# Side-chain recognition between a minibinder and a Nonlabens mobilization protein

The target was a mobilization protein from Nonlabens, or possibly one domain of it.

Target sequence: MKSNASRKAVGKTEWIKIRVTSLQKRRYNLMAEKMGYNLSEYIRLLLESKPIPIRKTSEENEFIRSLFLESNRWQSVANMFKKSDPRLSSEVRELVQEFRHKIREYSQNDCKS

Starting minibinder sequence: MSDKEKLKILEEMEKPLENFLDVLEEYLRKKGNLKDFSDEEIEVIKTIADGEYKLEKLREFMKKVKKKI

Folding the sequences together gives this model.
Amino acid sequence: MKSNASRKAVGKTEWIKIRVTSLQKRRYNLMAEKMGYNLSEYIRLLLESKPIPIRKTSEENEFIRSLFLESNRWQSVANMFKKSDPRLSSEVRELVQEFRHKIREYSQNDCKS
Amino acid sequence: MSDKEKLKILEEMEKPLENFLDVLEEYLRKKGNLKDFSDEEIEVIKTIADGEYKLEKLREFMKKVKKKI
């Protein structure tokens, strides 16, 4: 193995394997050759140069939505005690307002990006 | 919005959630019931359980955001 073994700082010790069609492989080889690279160099350059969108935004959005739904439950509890325990009802209502404010602050700033 | 700003807002959510649980737990403590809970008390018990779960999830999410910083 004589690829990068002579360079001390290089740490290419691992493999990444992907399956492609035979046509895709031929295209990648032709593009690499055209640009003066071997296939491995070409693939690494492509991977380093392309941004990849974050897949986990839906998980974050679902979590934040679940917090908002929880605040709705808190509001329901406040409503339940309006007559029987007005002090408890008022305390819970203030906490709902405070919590919802933070949820909106988080959600609105994230949506605007 | 930066991950540092996201973390700050998440940290500010933790106290209201904790306070909410404390308020409801104190309500149940003052009632002193051990069985035959009223419909209101049952709803409070369920709400505390759901809230404790959400607090744990909030803390887990905060850890994930901290790792990105």

All structures and outcomes described here were predicted by computation, and none was verified by measurement.

## The surface around target E91 and M80

Round 1 made the substitution V23L in the binder's first helix, where valine rested against target E91. Introduced into the binder, V23L gave a predicted affinity that was compromised, and the starting design was kept. Leucine still touched only E91, while binder E40 lost contact with target F81. The larger side chain may have disturbed the nearby fit without reaching any new surface.

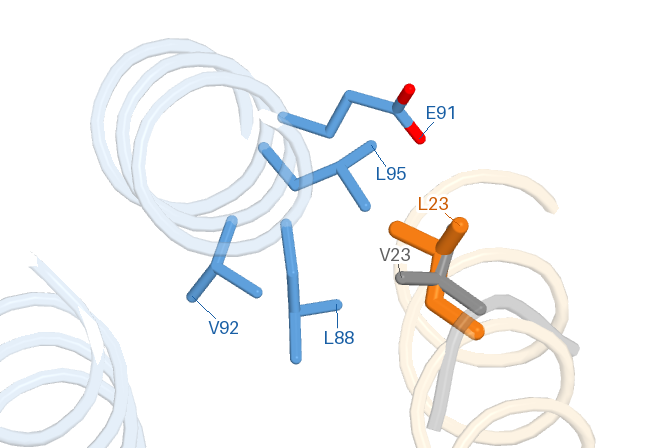
Binder V23L beside target L88, E91, V92 and L95, with the old side chain in gray, the new one in orange and the target's residues in blue. Dashes in these pictures mark polar contacts in a single prediction; the text counts only contacts that most of the models share.

Round 2 tried E43M in the binder's second helix, replacing a glutamate that lay against target M80. Compared with the best design so far, E43M was predicted to bind more weakly, and it was dropped. Methionine met the same M80 and nothing else, so the contacts did not explain the loss.

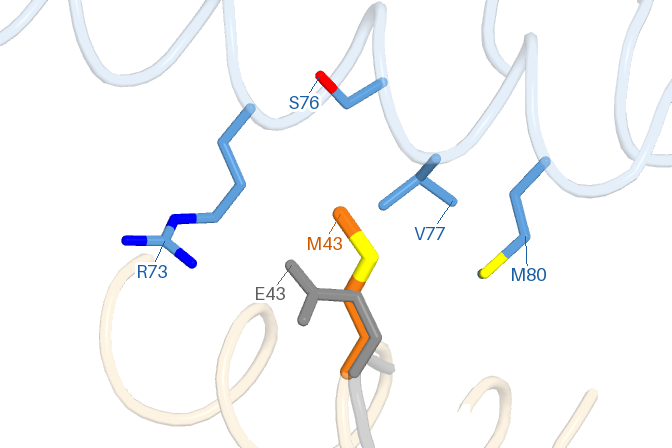
Binder E43M with target R73, S76, V77 and M80.

## Target E70, F63 and the patch around W74

Round 3 introduced K54G, removing a second-helix lysine that lay across target S66, L67 and E70. Where K54G was made, the binder's computed affinity climbed, and the substitution was carried forward. Glycine had no lasting contact with the target, but binder L10, on the other helix, now reached target F63. Glycine usually costs a helix some stability, yet removing the long side chain may have let the binder settle more snugly.

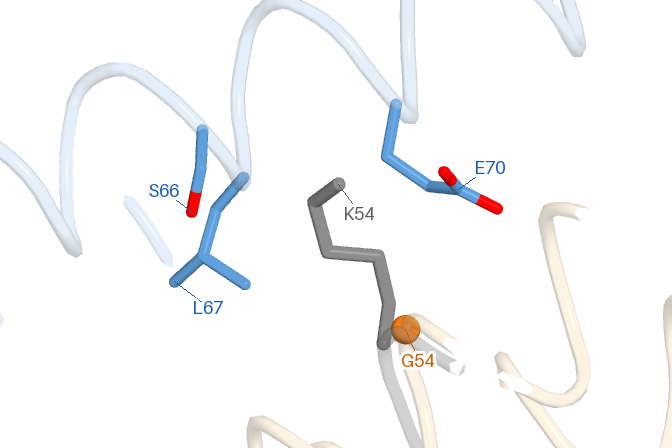
Binder K54G with target S66, L67 and E70.

Round 4 tested L58N one turn further along, where the binder's leucine only grazed target F63. The substitution compromised predicted affinity for the target and was set aside. Asparagine grazed F63 too, and binder D50 gained contact with target R73. A polar amide is generally a poorer neighbour than leucine for an aromatic ring, but these contacts offered no clear cause.

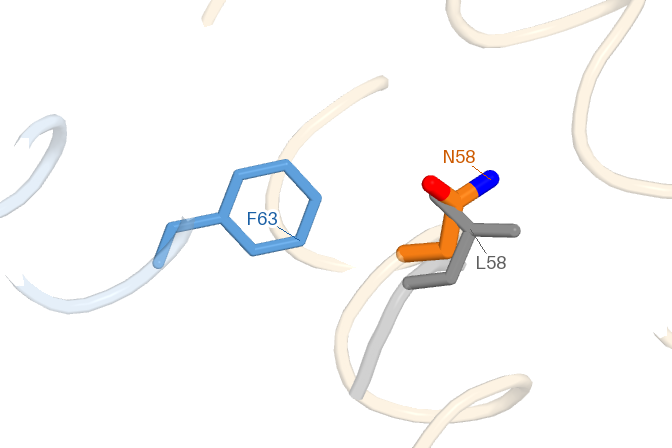
Binder L58N beside target F63.

Round 5 made P16I in the binder's first helix, where proline touched target E98. The prediction rendered this variant more potent at binding than the best design so far, and P16I joined K54G. Isoleucine kept E98 and also reached target W74 and F99, while binder F20 gained target L95. The branched hydrocarbon probably covered this aromatic patch better, and restoring the backbone amide hydrogen that proline lacks may also have steadied the helix.

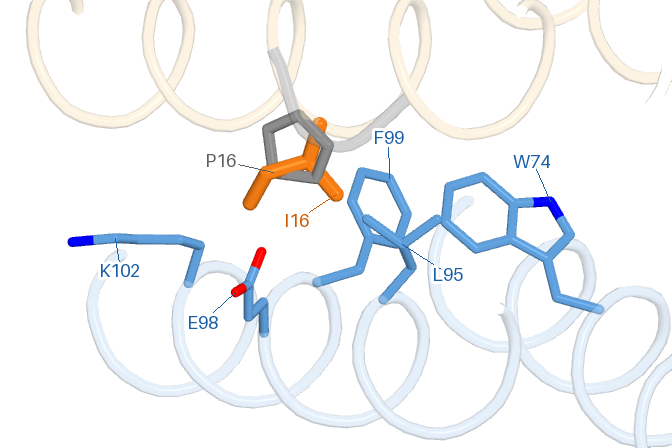
Binder P16I with target W74, L95, E98, F99 and K102.

Round 6 repeated L58N in the updated binder, whose leucine now sat against target F63. Introduced here, L58N gave a modelled affinity that was about conserved, and it was not adopted. Asparagine retained F63. Binder I16, L17 and F61 gained target K102, F99 and E59 respectively, while binder I9 lost K102. These shifts may have offset the penalty seen earlier, suggesting that the cost of L58N depended on the surrounding design.

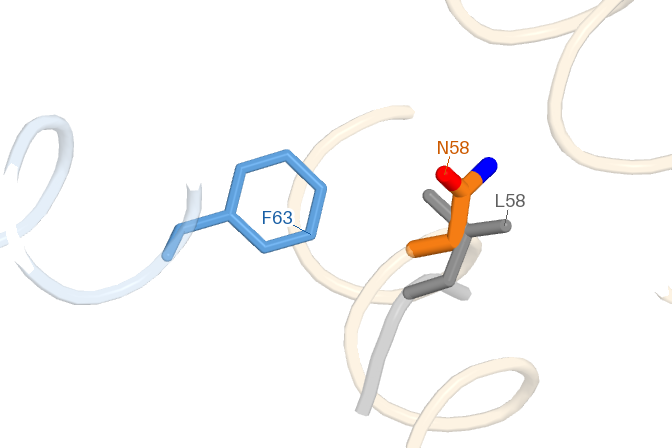
Binder L58N and the side chain of target F63.

## Contacts along both binder helices

Round 7 combined I9R, E12K, I16V and D50S. Binder I9 had touched target K102, E105 and Y106, and binder E12 had formed a salt bridge with K102 while lying near the like-charged E105. Binder I16 had covered target W74, E98 and F99, and binder D50 had paired with target R73. Against the best design so far, the combination was roughly equivalent in predicted binding and was not kept.

Binder R9 hydrogen-bonded to the backbone of target E105, and binder K12 shed both the salt bridge and the unfavorable pairing with E105. Binder V16 no longer reached target W74. Binder S50 exchanged target R73 for a hydrogen bond to target E70, which also bonded to the backbone of binder G51. Gains and losses may have cancelled, although their separate effects could not be resolved.

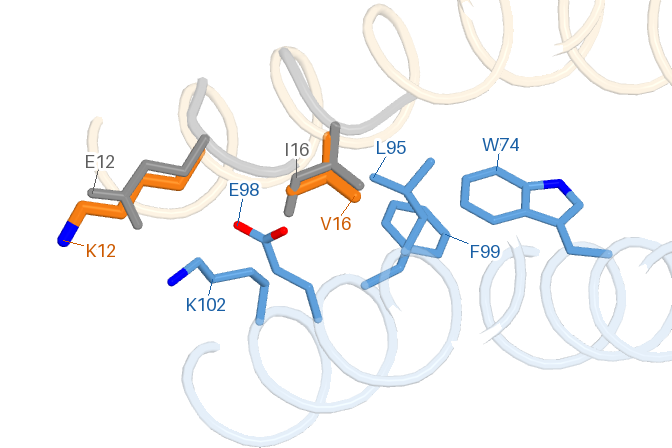
Binder I16V and E12K with target W74, L95, E98, F99 and K102.

Round 8 brought together M13I, E40Y, E43V and F61E. Binder M13 had nestled among target L67, F99, K102, I103 and Y106. Binder E40 had touched target M80 and F81 and hydrogen-bonded to target S84, binder E43 had met M80, and binder F61 had rested on target E60 and F63. Where these substitutions were made, expected affinity was largely preserved, and the best design so far stood.

Binder I13 fell short of target L67 and Y106. Binder Y40 and V43 kept the nonpolar contacts, though the bond to target S84 disappeared. Binder E61 retained only target F63, and binder K6 lost its salt bridge to target E60. New contacts, from binder I16 to target K102 and from the binder's G51 backbone to target E70, perhaps compensated.

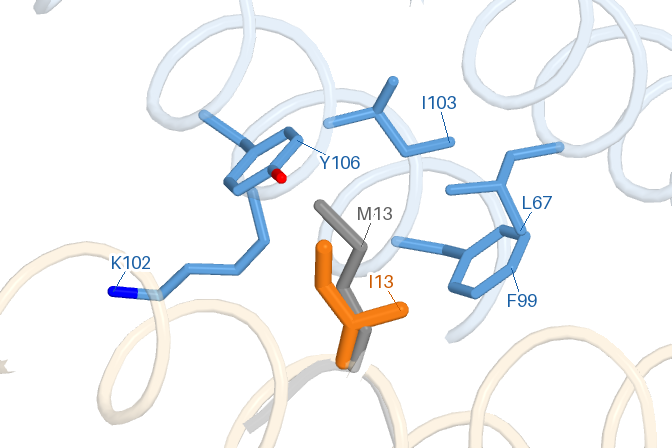
Binder M13I with target L67, F99, K102, I103 and Y106.

Round 9 made M1F, I9V, F20W and T47M. Binder M1, in the opening loop, had touched target Y106 and N109, and binder I9 had met target K102, E105 and Y106. Binder F20 had sat among target W74, V92 and L95, and binder T47 against target V77. The substitutions severely compromised predicted affinity and were discarded. The variant could not be placed reliably on the target, leaving no new contacts to interpret. Crowding by the larger tryptophan or methionine was plausible, but no single change could be blamed.

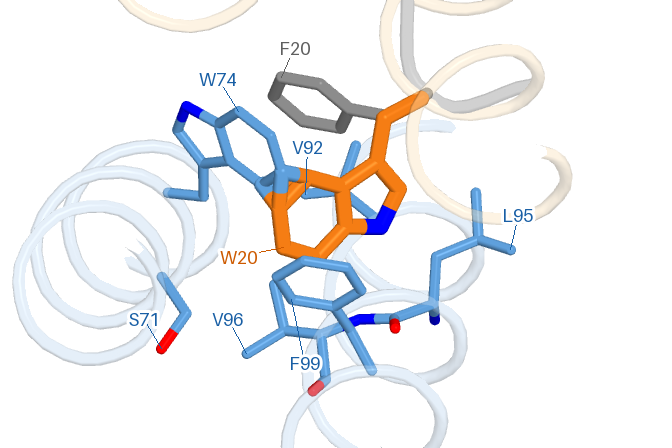
Binder F20W with target S71, W74, V92, L95, V96 and F99.

Round 10 combined M1H, K6E, I16F and K64R. Binder M1 had contacted target Y106 and N109, and binder K6 had leaned on Y106 while forming a salt bridge with target E60. Binder I16 had covered target W74, E98 and F99, and binder K64 had paired with target E59. This set was predicted to render the binder far less potent at binding than the best design so far, and it was rejected.

Binder H1 merely brushed target E105 and Q108, binder E6 switched its salt bridge to target K56, and binder R64 found no stable partner. Binder F16 touched target E98 and K102 but had left the aromatic patch. Binder L10 lost target F63, and target Y106 lost binder M13 while gaining binder F61. Such widespread changes suggested that the binder had shifted, perhaps through the charge reversal, the bulky ring or both.

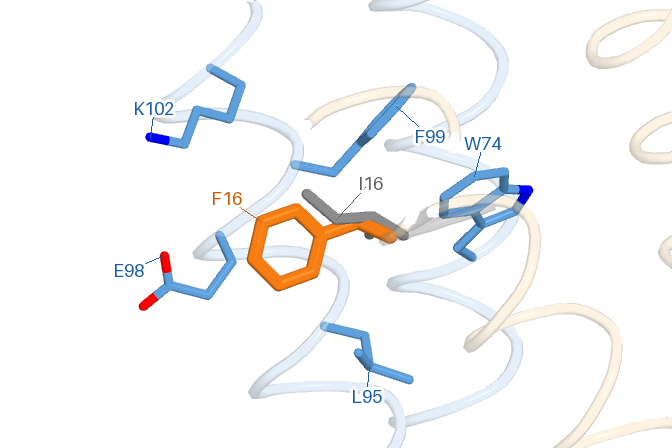
Binder I16F with target W74, L95, E98, F99 and K102.

## Target E60 and the rings of Y106, W74 and F63

Round 11 tested K6R alone, at the binder lysine that paired with target E60 and touched target Y106. Introduced into the binder, K6R gave a computed affinity that was essentially conserved, and lysine stayed. Arginine maintained both interactions and added a hydrogen bond to Y106. Either positive side chain apparently served, and the added bond may have offered little over bonding to water.

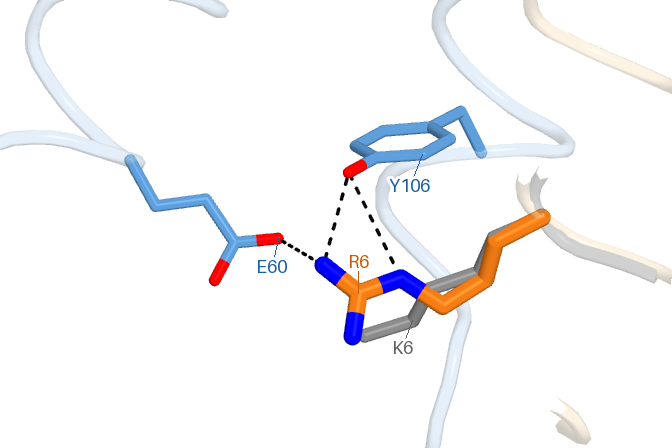
Binder K6R with target E60 and Y106, the old binder laid onto the new pose.

Round 12 made F20Y, adding a hydroxyl to the binder ring that sat among target W74, V92 and L95. Set against the best design so far, F20Y was about equivalent in modelled binding and was not retained. Tyrosine kept the same partners and showed no new hydrogen bond, suggesting that the shared six-membered ring did the work.

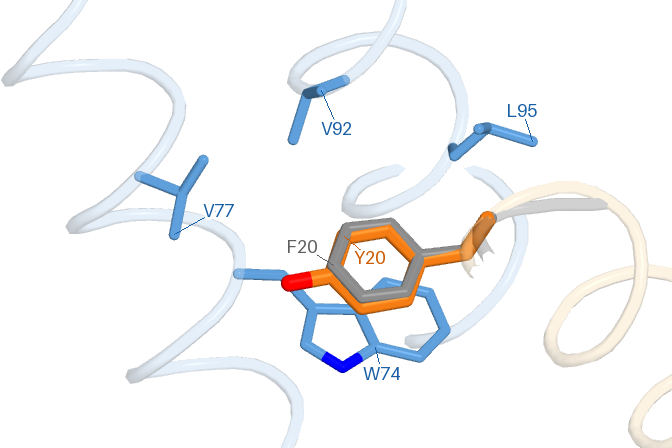
Binder F20Y with target W74, V77, V92 and L95.

Round 13 introduced L10E, K57R, L58N and F61L. All the replaced binder residues had touched target F63, K57 only faintly. Binder L10 had also met target Y106, and binder F61 had met target E60. Where these substitutions were made, predicted affinity fell steeply, and none was kept. No dependable bound arrangement emerged. Since L58N alone had been tolerated in this same design, the loss probably involved the other changes. A charge at binder position 10, between aromatic rings, was a reasonable but unproven suspect.

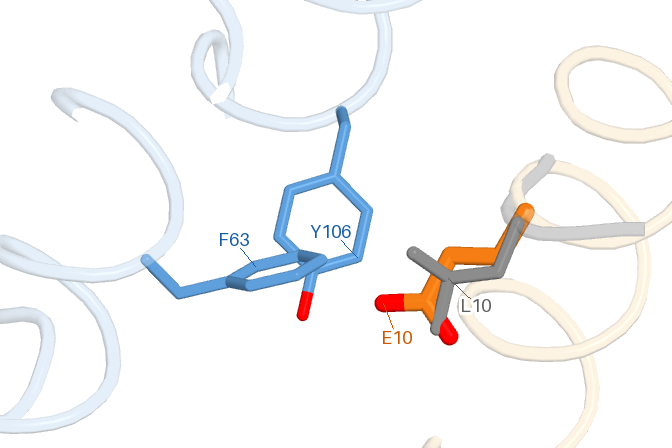
Binder L10E with target F63 and Y106, the variant laid onto the earlier design's pose.

## The target's face from S84 to E59

Round 14 combined L17A, E40Y, E43T and G51T. Binder L17 had touched target W74, and binder G51 had just skimmed target E70. Binder E40 had lain against target M80 and F81 with a hydrogen bond to target S84, and binder E43 had also met M80. The substitutions boosted predicted affinity for the target, and all were carried forward.

Binder A17 and T43 kept their predecessors' partners, while binder Y40 lay over target M80, F81 and S84 without the hydrogen bond. Binder T51 hydrogen-bonded to target E70 through both backbone and side chain, and it bonded to and rested against target W74. Binder I16 also gained target L95. Threonine offered an attractive explanation, since its hydroxyl and methyl suit a site with both polar and aromatic groups. However, G51T was never tested alone, so the gain belonged to the whole set.

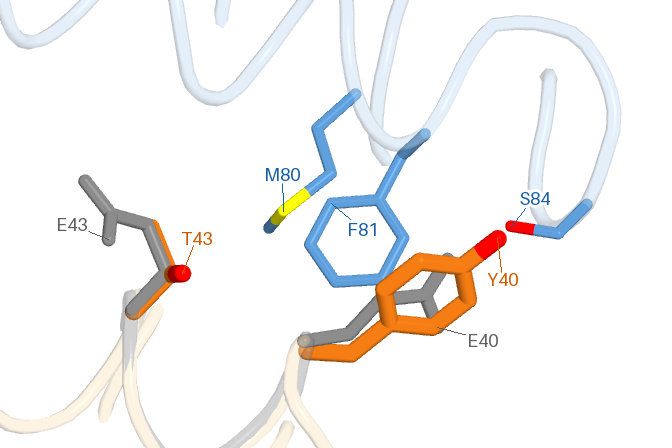
Binder E40Y and E43T with target M80, F81 and S84.

Round 15 tried V44M, at a valine of the binder's second helix that touched target F81. V44M was expected to leave the binder about as potent at binding as the best design so far, and valine remained. Methionine contacted only the same ring, so its extra length apparently found nothing further to cover.

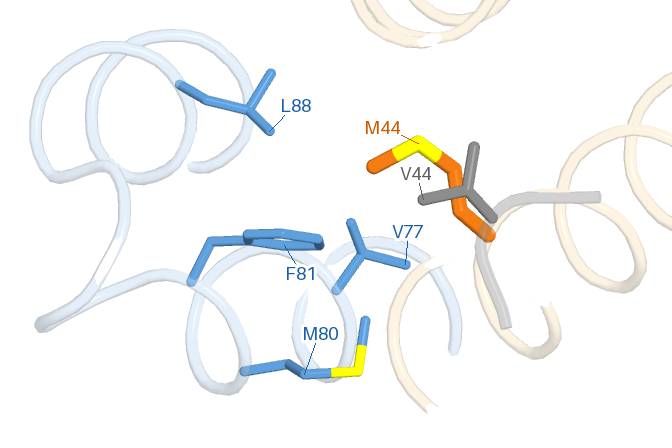
Binder V44M with target V77, M80, F81 and L88.

Round 16 returned to K6R, with the binder's lysine still paired to target E60 and resting on target Y106. Introduced into this binder, K6R again gave a predicted affinity that was about conserved, and it was not adopted. Arginine preserved both contacts, this time without the hydrogen bond to Y106. The result supported the inference that either long, positive side chain suited the site.

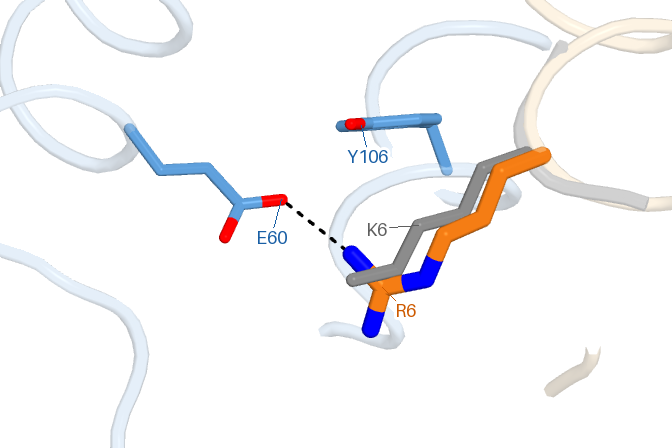
Binder K6R beside target E60 and Y106.

Round 17 made K64P near the end of the binder's second helix, where lysine formed a salt bridge with target E59. Compared with the best design so far, K64P was roughly equivalent in predicted binding, and lysine was kept. Proline made no persistent target contact, and the bridge from binder K6 to target E60 also vanished. These salt bridges probably contributed little, and a proline so near the terminus may have spared most of the helix.

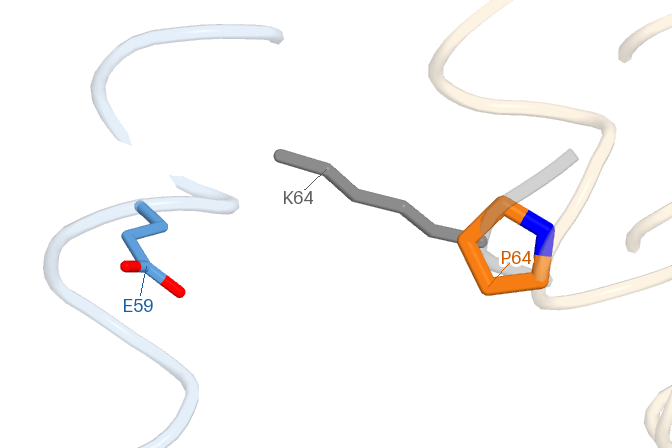
Binder K64P beside target E59.

## The interface as a whole

The best design overall came from round 14 and carried P16I, L17A, E40Y, E43T, G51T and K54G. It was predicted to bind far better than the starting design, with a confidently modelled interface.

Final sequence: MSDKEKLKILEEMEKIAENFLDVLEEYLRKKGNLKDFSDYEITVIKTIADTEYGLEKLREFMKKVKKKI

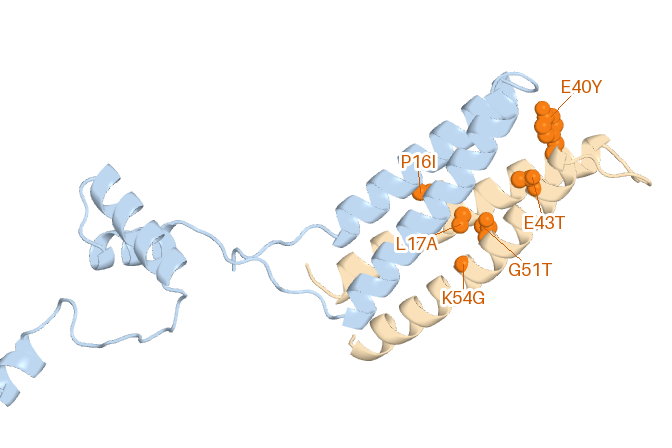
The whole final complex, with the target in pale blue, the binder in pale orange and the side chains that differ from the start as orange spheres.

The predictions favored a largely nonpolar face on the binder's first helix. Binder I9, L10 and M13 gathered around target Y106, with L10 extending to target F63 and M13 to target F99 and I103. At binder position 16, isoleucine outperformed proline and reached target W74, which valine and phenylalanine missed in their respective combinations. Position 20 accepted phenylalanine or tyrosine, and position 23 preferred valine to leucine.

On the binder's second helix, the predictions favored glycine over lysine at position 54. They also favored Y40, T43 and T51 as a set with A17 on the first helix, placing a ring over target M80 and F81 and a small hydrogen-bonding side chain beside target E70 and W74. Binder Y27 and V44 also covered target F81, while binder L58 and F61 covered target F63. Charged positions near the binder's ends were more forgiving, accepting arginine at 6 and even proline at 64.

The predictions argued against methionine at binder position 43 and found no benefit in asparagine at 58. The largest predicted losses came from combinations that enlarged positions 20 and 47, joined a ring at 16 to a reversed charge at 6, or brought charged and polar groups against target F63. Those patterns were the ones to avoid, although the responsible substitutions were never isolated.